An arginine stands on one strand of the target, a YugN family protein from Paenibacillus harenae, offering a positive charge among aromatic neighbors. The binder directed at this site was an antibody Fv, with a heavy chain (HC) and a light chain (LC).

Target sequence: MIIENTGLNGVKSELYHLDESAEKVGFVRWQWEYYRATYDLKLEDRVNGNDYFLRINTRALEGKLESAHAVLVIEAVYIGRATFPHGMEYESPIPQAIMNTATQRIEQLKQLLA

Starting design: VH: QVQLVQSGAEVKKPGSSVKVSCKASGGKISARPISWVRQAPGQGLEWMGWIFSLINEDNYAQKFQGRVIITADESSNTAYMELNSLKSEDTAVYYCAKEQEFISDSEGRGIIRVIDIWGQGTMVTVSS VL: DIVLTQTPLSLPVSLGDQASISCRSSQSPNPFNPNNFVHWYLQKPGQSPKLLIYKTSNRASGVPDRFSGSGSGTDFTLKISRVEAEDLGVYFCSQLSGGFRTTFGAGTKLELK

All structures and outcomes here were computed from models of the interface, and none was measured. Numbering runs sequentially along each chain, not by an antibody scheme.

In the starting model, that arginine, target Arg55, formed a salt bridge with HC Glu101 in CDR-H3. CDR-H2 lay against target Tyr78 and Tyr90, while the LC met the stretch around target Trp32. Each mutant was built from and compared with the reference, the best design up to that point.

## Mutant 1: HC 111 and LC 32

With valine in place of HC Ile111 (CDR-H3) and lysine in place of LC Phe32 (CDR-L1), predicted binding was unchanged. Valine, one carbon shorter, kept the backbone hydrogen bond to target Gln31 and the packing against Arg55 and Met88. Lysine traded the ring's contact with target Trp32 for a backbone hydrogen bond. The starting design remained the reference.

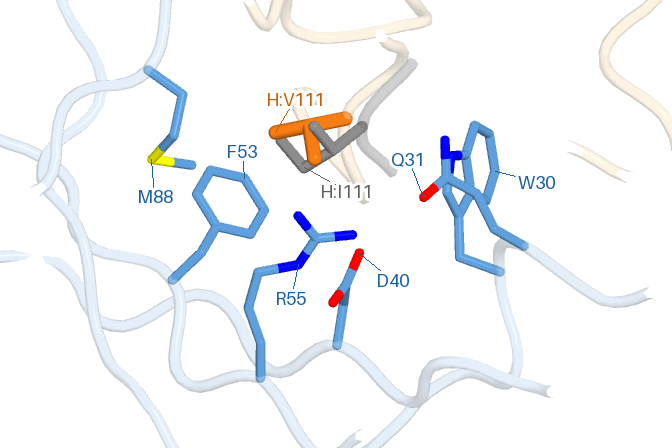
Valine (orange) in place of HC Ile111 (gray), with target residues including Gln31, Arg55 and Met88 in blue. Dashes in these pictures mark polar contacts in a single prediction; the text follows the consensus of the predictions, so the two can differ.

## Mutant 2: HC 55 and 109

Lysine in place of HC Ile55 (CDR-H2), together with tryptophan in place of HC Arg109 (CDR-H3), was computed to be unfavorable and was dropped. Isoleucine had rested against target Ala76 and Tyr78, whereas arginine had only grazed Trp30, Asp40 and Phe53. The mutant could not be placed reliably. A charge on that nonpolar patch may have been costly, but so may the bulky tryptophan.

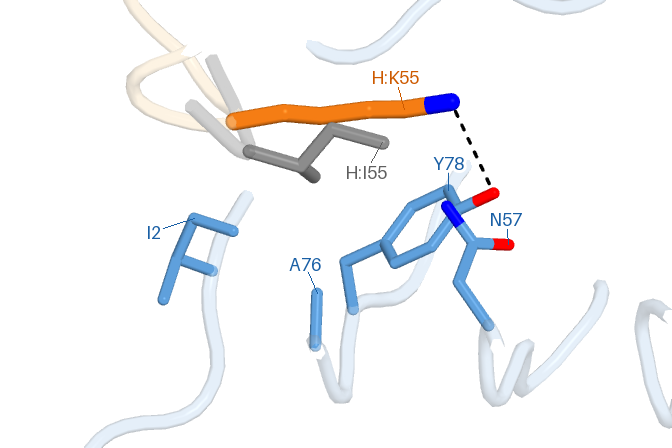
Lysine in place of HC Ile55, near target Ala76 and Tyr78.

## Mutant 3: HC 59

Tryptophan in place of HC Asn59, in CDR-H2, left predicted binding about the same. The indole lay against target Arg36, which asparagine had hardly reached. Aromatic rings often pair well with arginine, but this added contact brought no clear benefit, and the change was not kept.

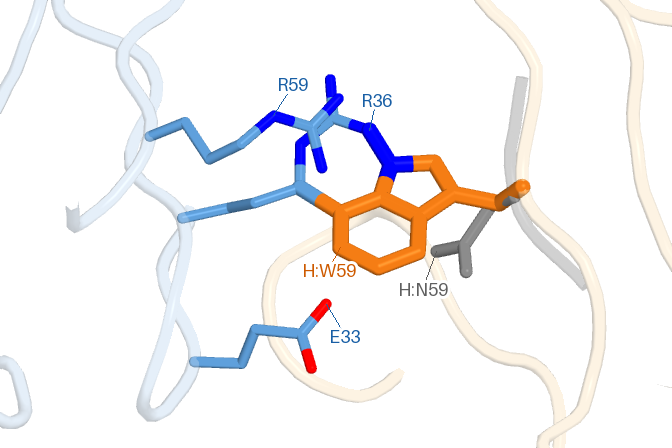
Tryptophan in place of HC Asn59, with target Glu33, Arg36 and Arg59.

## Mutant 4: HC 31 and 104

Predicted binding was unchanged by asparagine in place of HC Ala31 (CDR-H1) and aspartate in place of HC Ser104 (CDR-H3). Asparagine preserved the contact with target Glu91. Aspartate sat more loosely against target Trp30 than serine had, and HC Arg32 lost its hydrogen bond to the target Met88 backbone. These shifts appeared tolerable, and the reference stood.

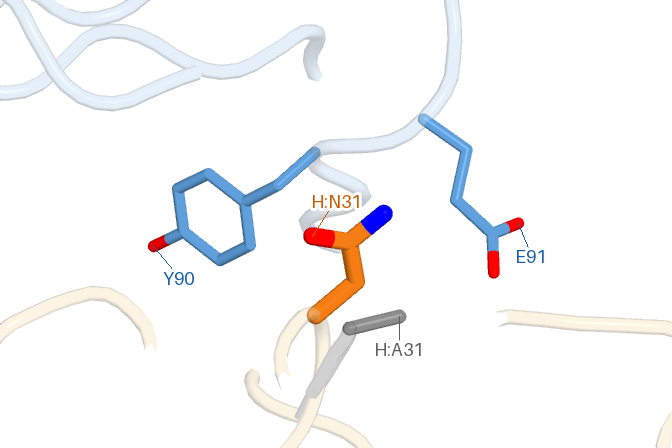
Asparagine in place of HC Ala31, beside target Tyr90 and Glu91.

## Mutant 5: HC 105 and LC 54

Asparagine in place of HC Asp105 (CDR-H3) and isoleucine in place of LC Tyr54 (framework) made no appreciable difference to predicted binding. Both were peripheral: position 105 went from brushing target Trp30 to brushing His86, and position 54 lost a faint contact with Pro85. Although a salt bridge appeared between LC Arg101 and target Glu33, neither change was retained.

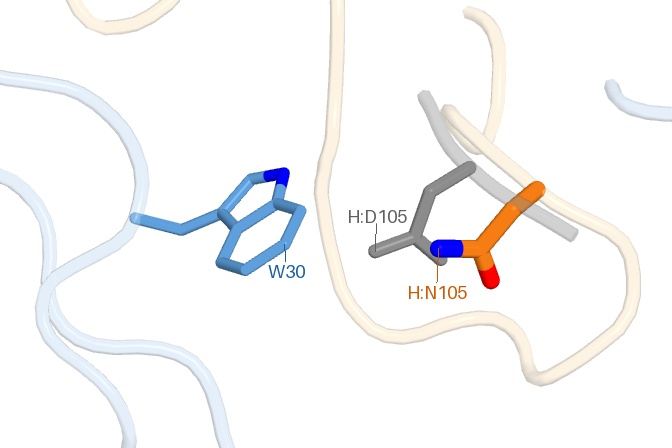
Asparagine in place of HC Asp105, near target Trp30.

## Mutant 6: LC 98

Leucine in place of LC Gly98, in CDR-L3, improved predicted binding. Glycine had only skimmed target Trp32 and Glu33, while leucine settled against Glu33 and Tyr34, probably covering surface that had been left open. LC Phe32 also reached Tyr34, and HC Lys28 gained a backbone hydrogen bond to target Glu91. Some HC contacts were lost, including hydrogen bonds to target Met88 and Arg36. This mutant became the reference.

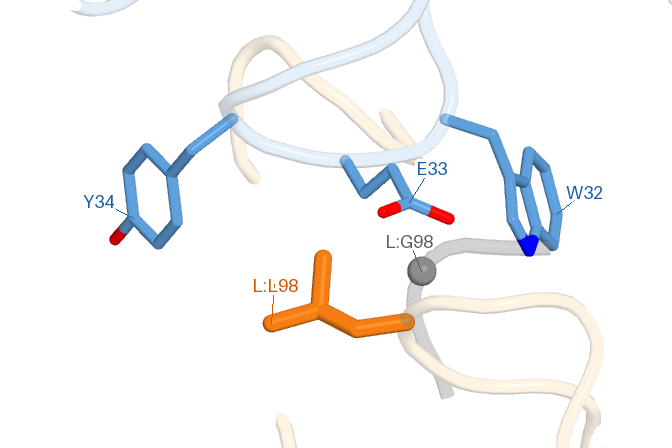
Leucine in place of LC Gly98, with the binders superimposed beside target Trp32, Glu33 and Tyr34.

## Mutant 7: HC 52 and LC 33

Tyrosine in place of HC Phe52 (CDR-H2) and aspartate in place of LC Asn33 (CDR-L1) sharply reduced predicted binding. Phenylalanine's packing against target Tyr90 dwindled to a glancing contact, and aspartate came to the edge of Trp30, where asparagine had had no lasting partner. Either the added hydroxyl or the new charge may have suited its aromatic neighbor poorly. Both were discarded.

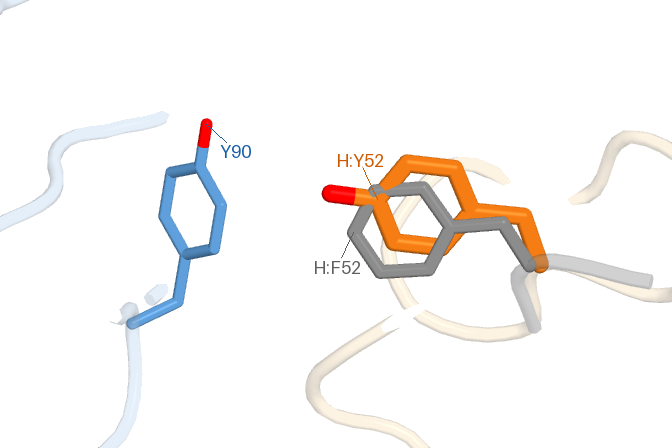
Tyrosine in place of HC Phe52, next to target Tyr90.

## Mutant 8: HC 55 and LC 99

The pairing of aspartate in place of HC Ile55 with asparagine in place of LC Gly99 (CDR-L3) was computed to be strongly unfavorable. Isoleucine had leaned on target Tyr78, and glycine had lightly met Glu33. No trustworthy arrangement emerged for the mutant, which was set aside. Aspartate is a poor substitute for a hydrophobic contact, though losing glycine's backbone freedom could also have mattered.

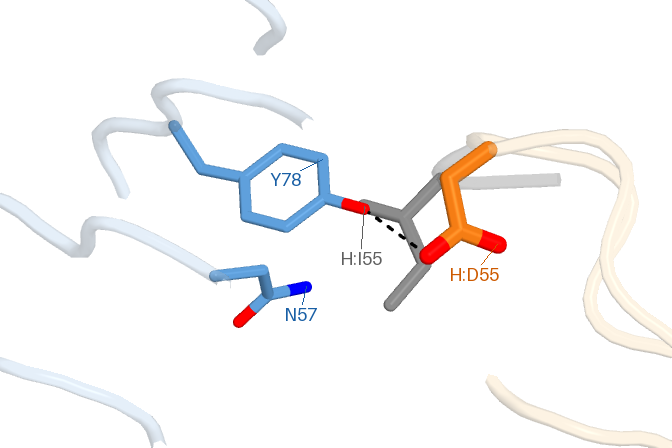
Aspartate in place of HC Ile55, with target Asn57 and Tyr78.

## Mutant 9: LC 97

Predicted binding was reduced with proline in place of LC Ser97, in CDR-L3. Neither residue held a persistent target contact, so the effect was presumably indirect, perhaps a constraint on the loop just before LC Leu98. LC Phe32 lost target Tyr34 and HC Lys28 lost its hydrogen bond to Glu91, while HC Glu57 and Ile111 gained packing. Serine stayed.

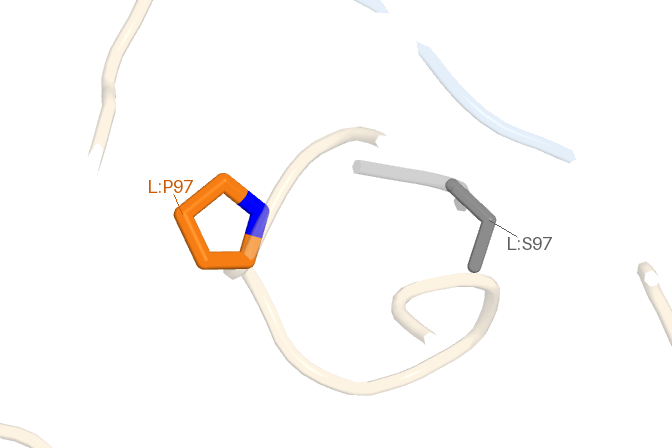
Proline in place of LC Ser97, with the binders superimposed and no target residue close enough to draw.

## Mutant 10: HC 101 and 102

Arginine in place of HC Glu101 and lysine in place of HC Phe102, both in CDR-H3, greatly reduced predicted binding. Besides its salt bridge to target Arg55, glutamate had hydrogen-bonded to Tyr90, paired backbones with Met88 and nestled against both. Phenylalanine had covered target His86 and Gly87. The mutant's position on the target was uncertain. Repulsion from Arg55 was a plausible cause, though inseparable from the loss of the ring. The reference was kept.

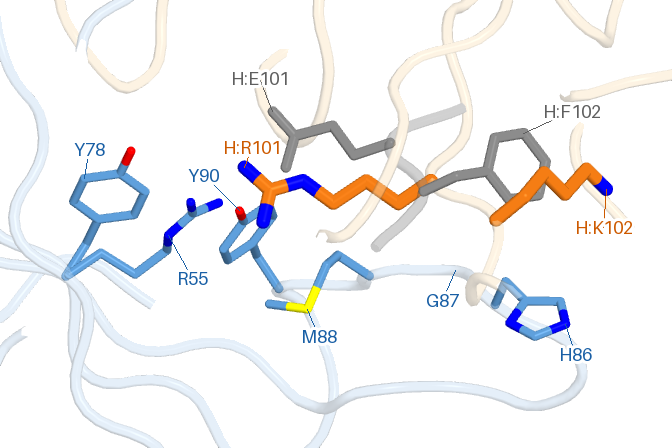
Arginine and lysine in place of HC Glu101 and Phe102, overlaid on the reference pose near target Arg55, His86, Met88 and Tyr90.

## Mutant 11: HC 55 and 111

Methionine in place of HC Ile55, with tyrosine in place of HC Ile111, was computed to be highly unfavorable and was not pursued. Methionine still met target Tyr78, but tyrosine lay against Gln31 instead of Trp30 and Arg55, and HC Ile103 lost target His86. Since valine had been tolerated at 111, the ring may have been too large there, although methionine could have contributed.

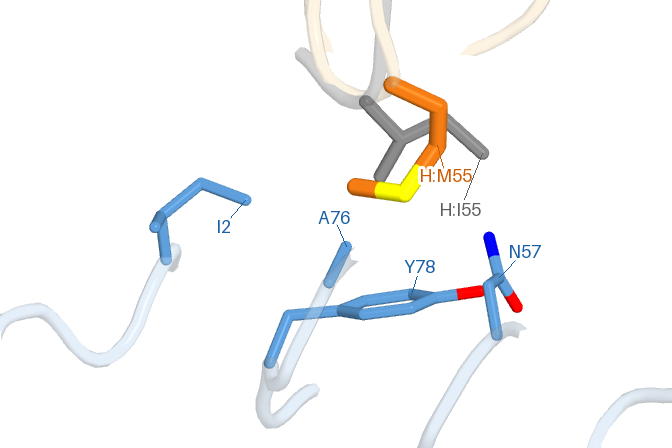
Methionine in place of HC Ile55, among target Ile2, Asn57, Ala76 and Tyr78.

## Mutant 12: HC 105 and LC 33

Phenylalanine in place of HC Asp105 and isoleucine in place of LC Asn33 improved predicted binding. Aspartate had made no stable contact, whereas the ring spread across target Val28, Trp30, Asp40, Lys42 and Phe53. Position 33 stayed out of regular contact. Burial of this partly aromatic patch was the likelier explanation, consistent with the lack of gain from asparagine at 105, but neither change was tested alone. Both entered the reference.

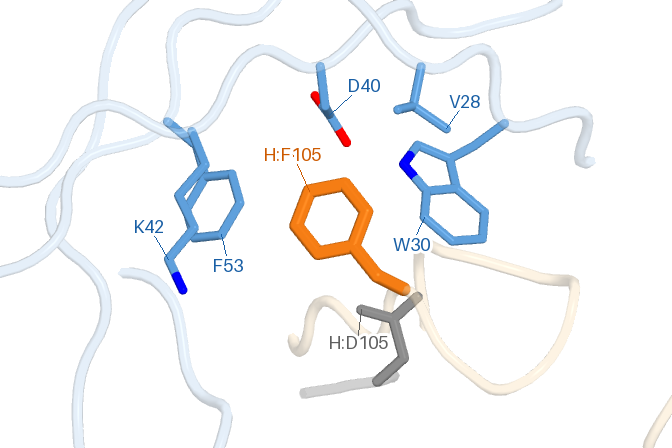
Phenylalanine in place of HC Asp105, with target Val28, Trp30, Asp40, Lys42 and Phe53.

## Mutant 13: HC 102

Tyrosine in place of HC Phe102 left predicted binding essentially unchanged. The ring's contact moved from target His86 to Gly87, and HC Glu101 closed against Tyr90. This loop surface seemed to accept either aromatic residue, and phenylalanine was retained.

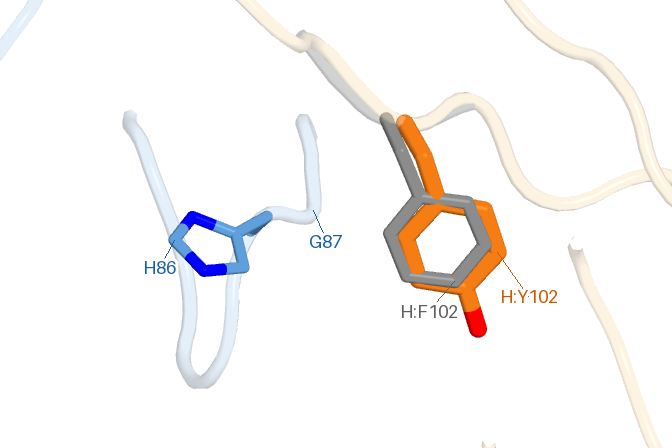
Tyrosine in place of HC Phe102, beside target His86 and Gly87.

## Mutant 14: HC 27 and 31

Two CDR-H1 changes, asparagine in place of HC Gly27 and glycine in place of HC Ala31, reduced predicted binding. Position 27 stayed marginal to target Glu91, but glycine lost alanine's contact with it, and the salt bridge from HC Arg32 to Glu91 disappeared. Alanine and asparagine had both served at 31, so a side chain there may help hold the loop, though the change at 27 could also have reshaped it. Neither was kept.

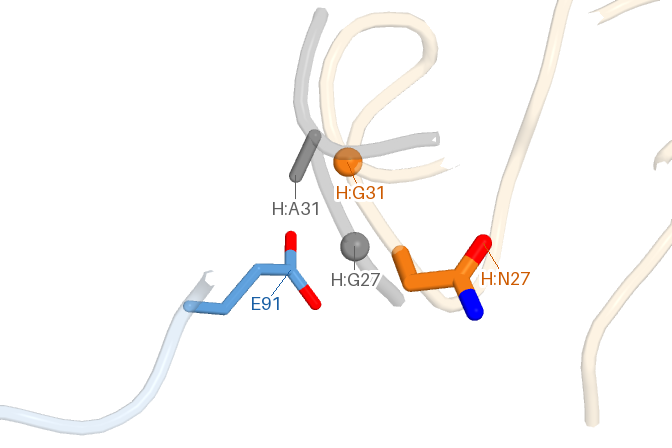
Asparagine in place of HC Gly27 and glycine in place of HC Ala31, near target Glu91.

## Mutant 15: HC 104

On its own, aspartate in place of HC Ser104 was computed to be neutral. Both residues merely skirted target Trp30, and no other contacts shifted. As in mutant 4, the position seemed indifferent to the added charge, and serine remained.

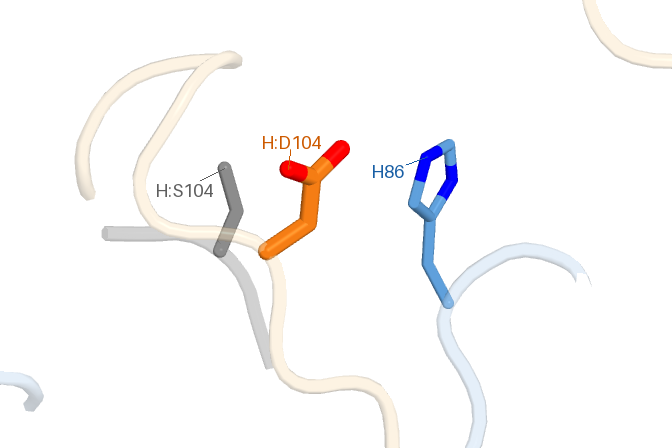
Aspartate in place of HC Ser104, near target His86.

## Mutant 16: HC 103 and LC 30

With leucine in place of HC Ile103 (CDR-H3) and proline in place of LC Asn30 (CDR-L1), predicted binding was improved. Leucine kept the packing with target Phe53 and Met88 and the backbone hydrogen bond to His86, and took over side-chain contact with His86 from HC Phe102. Proline just reached target Tyr34, where asparagine had been unengaged. Leucine's different branching may have fitted better, or proline may have steadied its loop. The pair was carried forward.

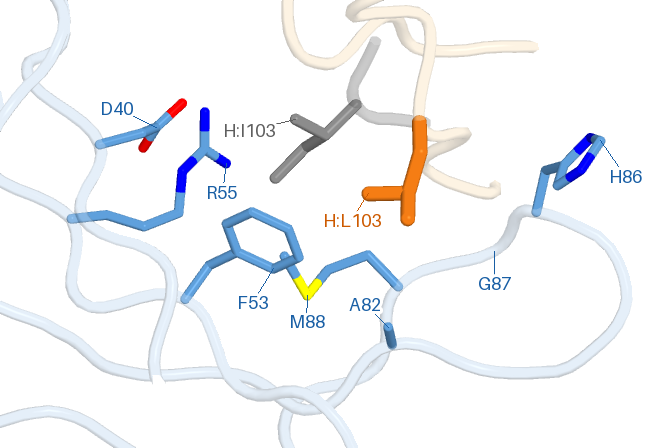
Leucine in place of HC Ile103, with target residues including Phe53, His86 and Met88.

## Mutant 17: LC 98

Isoleucine in place of LC Leu98 held predicted binding level. It covered target Glu33 and Tyr34 as leucine had, suggesting that nonpolar bulk mattered more here than branching. Leucine was kept.

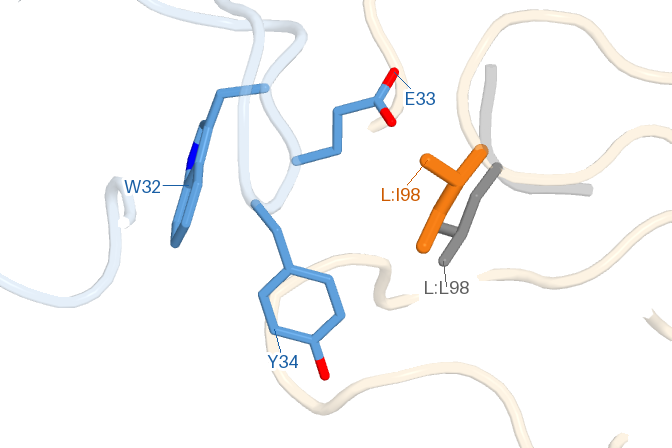
Isoleucine in place of LC Leu98, beside target Trp32, Glu33 and Tyr34.

## The resulting design

Mutant 16 was the best overall, with a confidently modelled interface and predicted binding greatly improved over the start. It carried HC Leu103 and Phe105, and LC Pro30, Ile33 and Leu98.

Final design: VH: QVQLVQSGAEVKKPGSSVKVSCKASGGKISARPISWVRQAPGQGLEWMGWIFSLINEDNYAQKFQGRVIITADESSNTAYMELNSLKSEDTAVYYCAKEQEFLSFSEGRGIIRVIDIWGQGTMVTVSS VL: DIVLTQTPLSLPVSLGDQASISCRSSQSPPPFIPNNFVHWYLQKPGQSPKLLIYKTSNRASGVPDRFSGSGSGTDFTLKISRVEAEDLGVYFCSQLSLGFRTTFGAGTKLELK

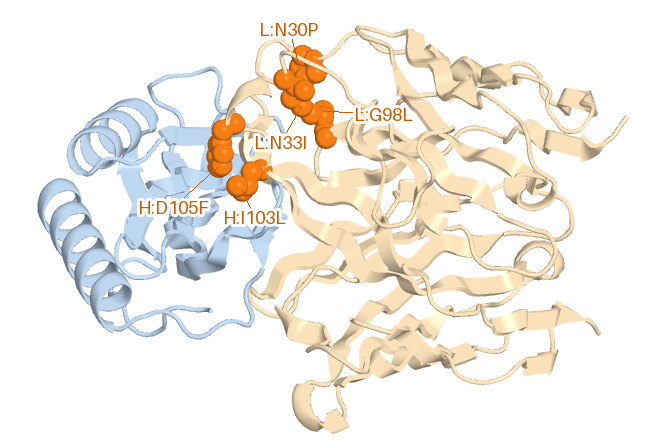
The final complex, with the target pale blue, the binder pale orange and side chains that differ from the start as orange spheres.

## What the predictions favored

The predictions favored a polar anchor surrounded by nonpolar cover. HC Glu101 supplied an acid for target Arg55, with hydrogen bonds to Met88 and Tyr90. Nearby, the preferred design had leucine at HC 103 against target Phe53, His86 and Met88, an aromatic ring at HC 105 over Trp30 and Phe53, and a compact aliphatic residue at HC 111 against Arg55.

Farther out, HC Phe52 and Ile55 covered target Tyr90 and Tyr78, while HC Ala31 and Arg32 engaged Glu91. Leucine or isoleucine at LC 98 suited target Glu33 and Tyr34, the only gain traced to a single change.

Proline at LC 97 was disfavored on its own. The other cautions came from paired changes and were less certain: positive charges at HC 101 and 102, replacement of HC Ile55, tyrosine at HC 52 or 111, aspartate at LC 33, and removal of glycine at LC 99 or HC 27 or its introduction at HC 31. Small polar swaps at the rim offered no predicted gain.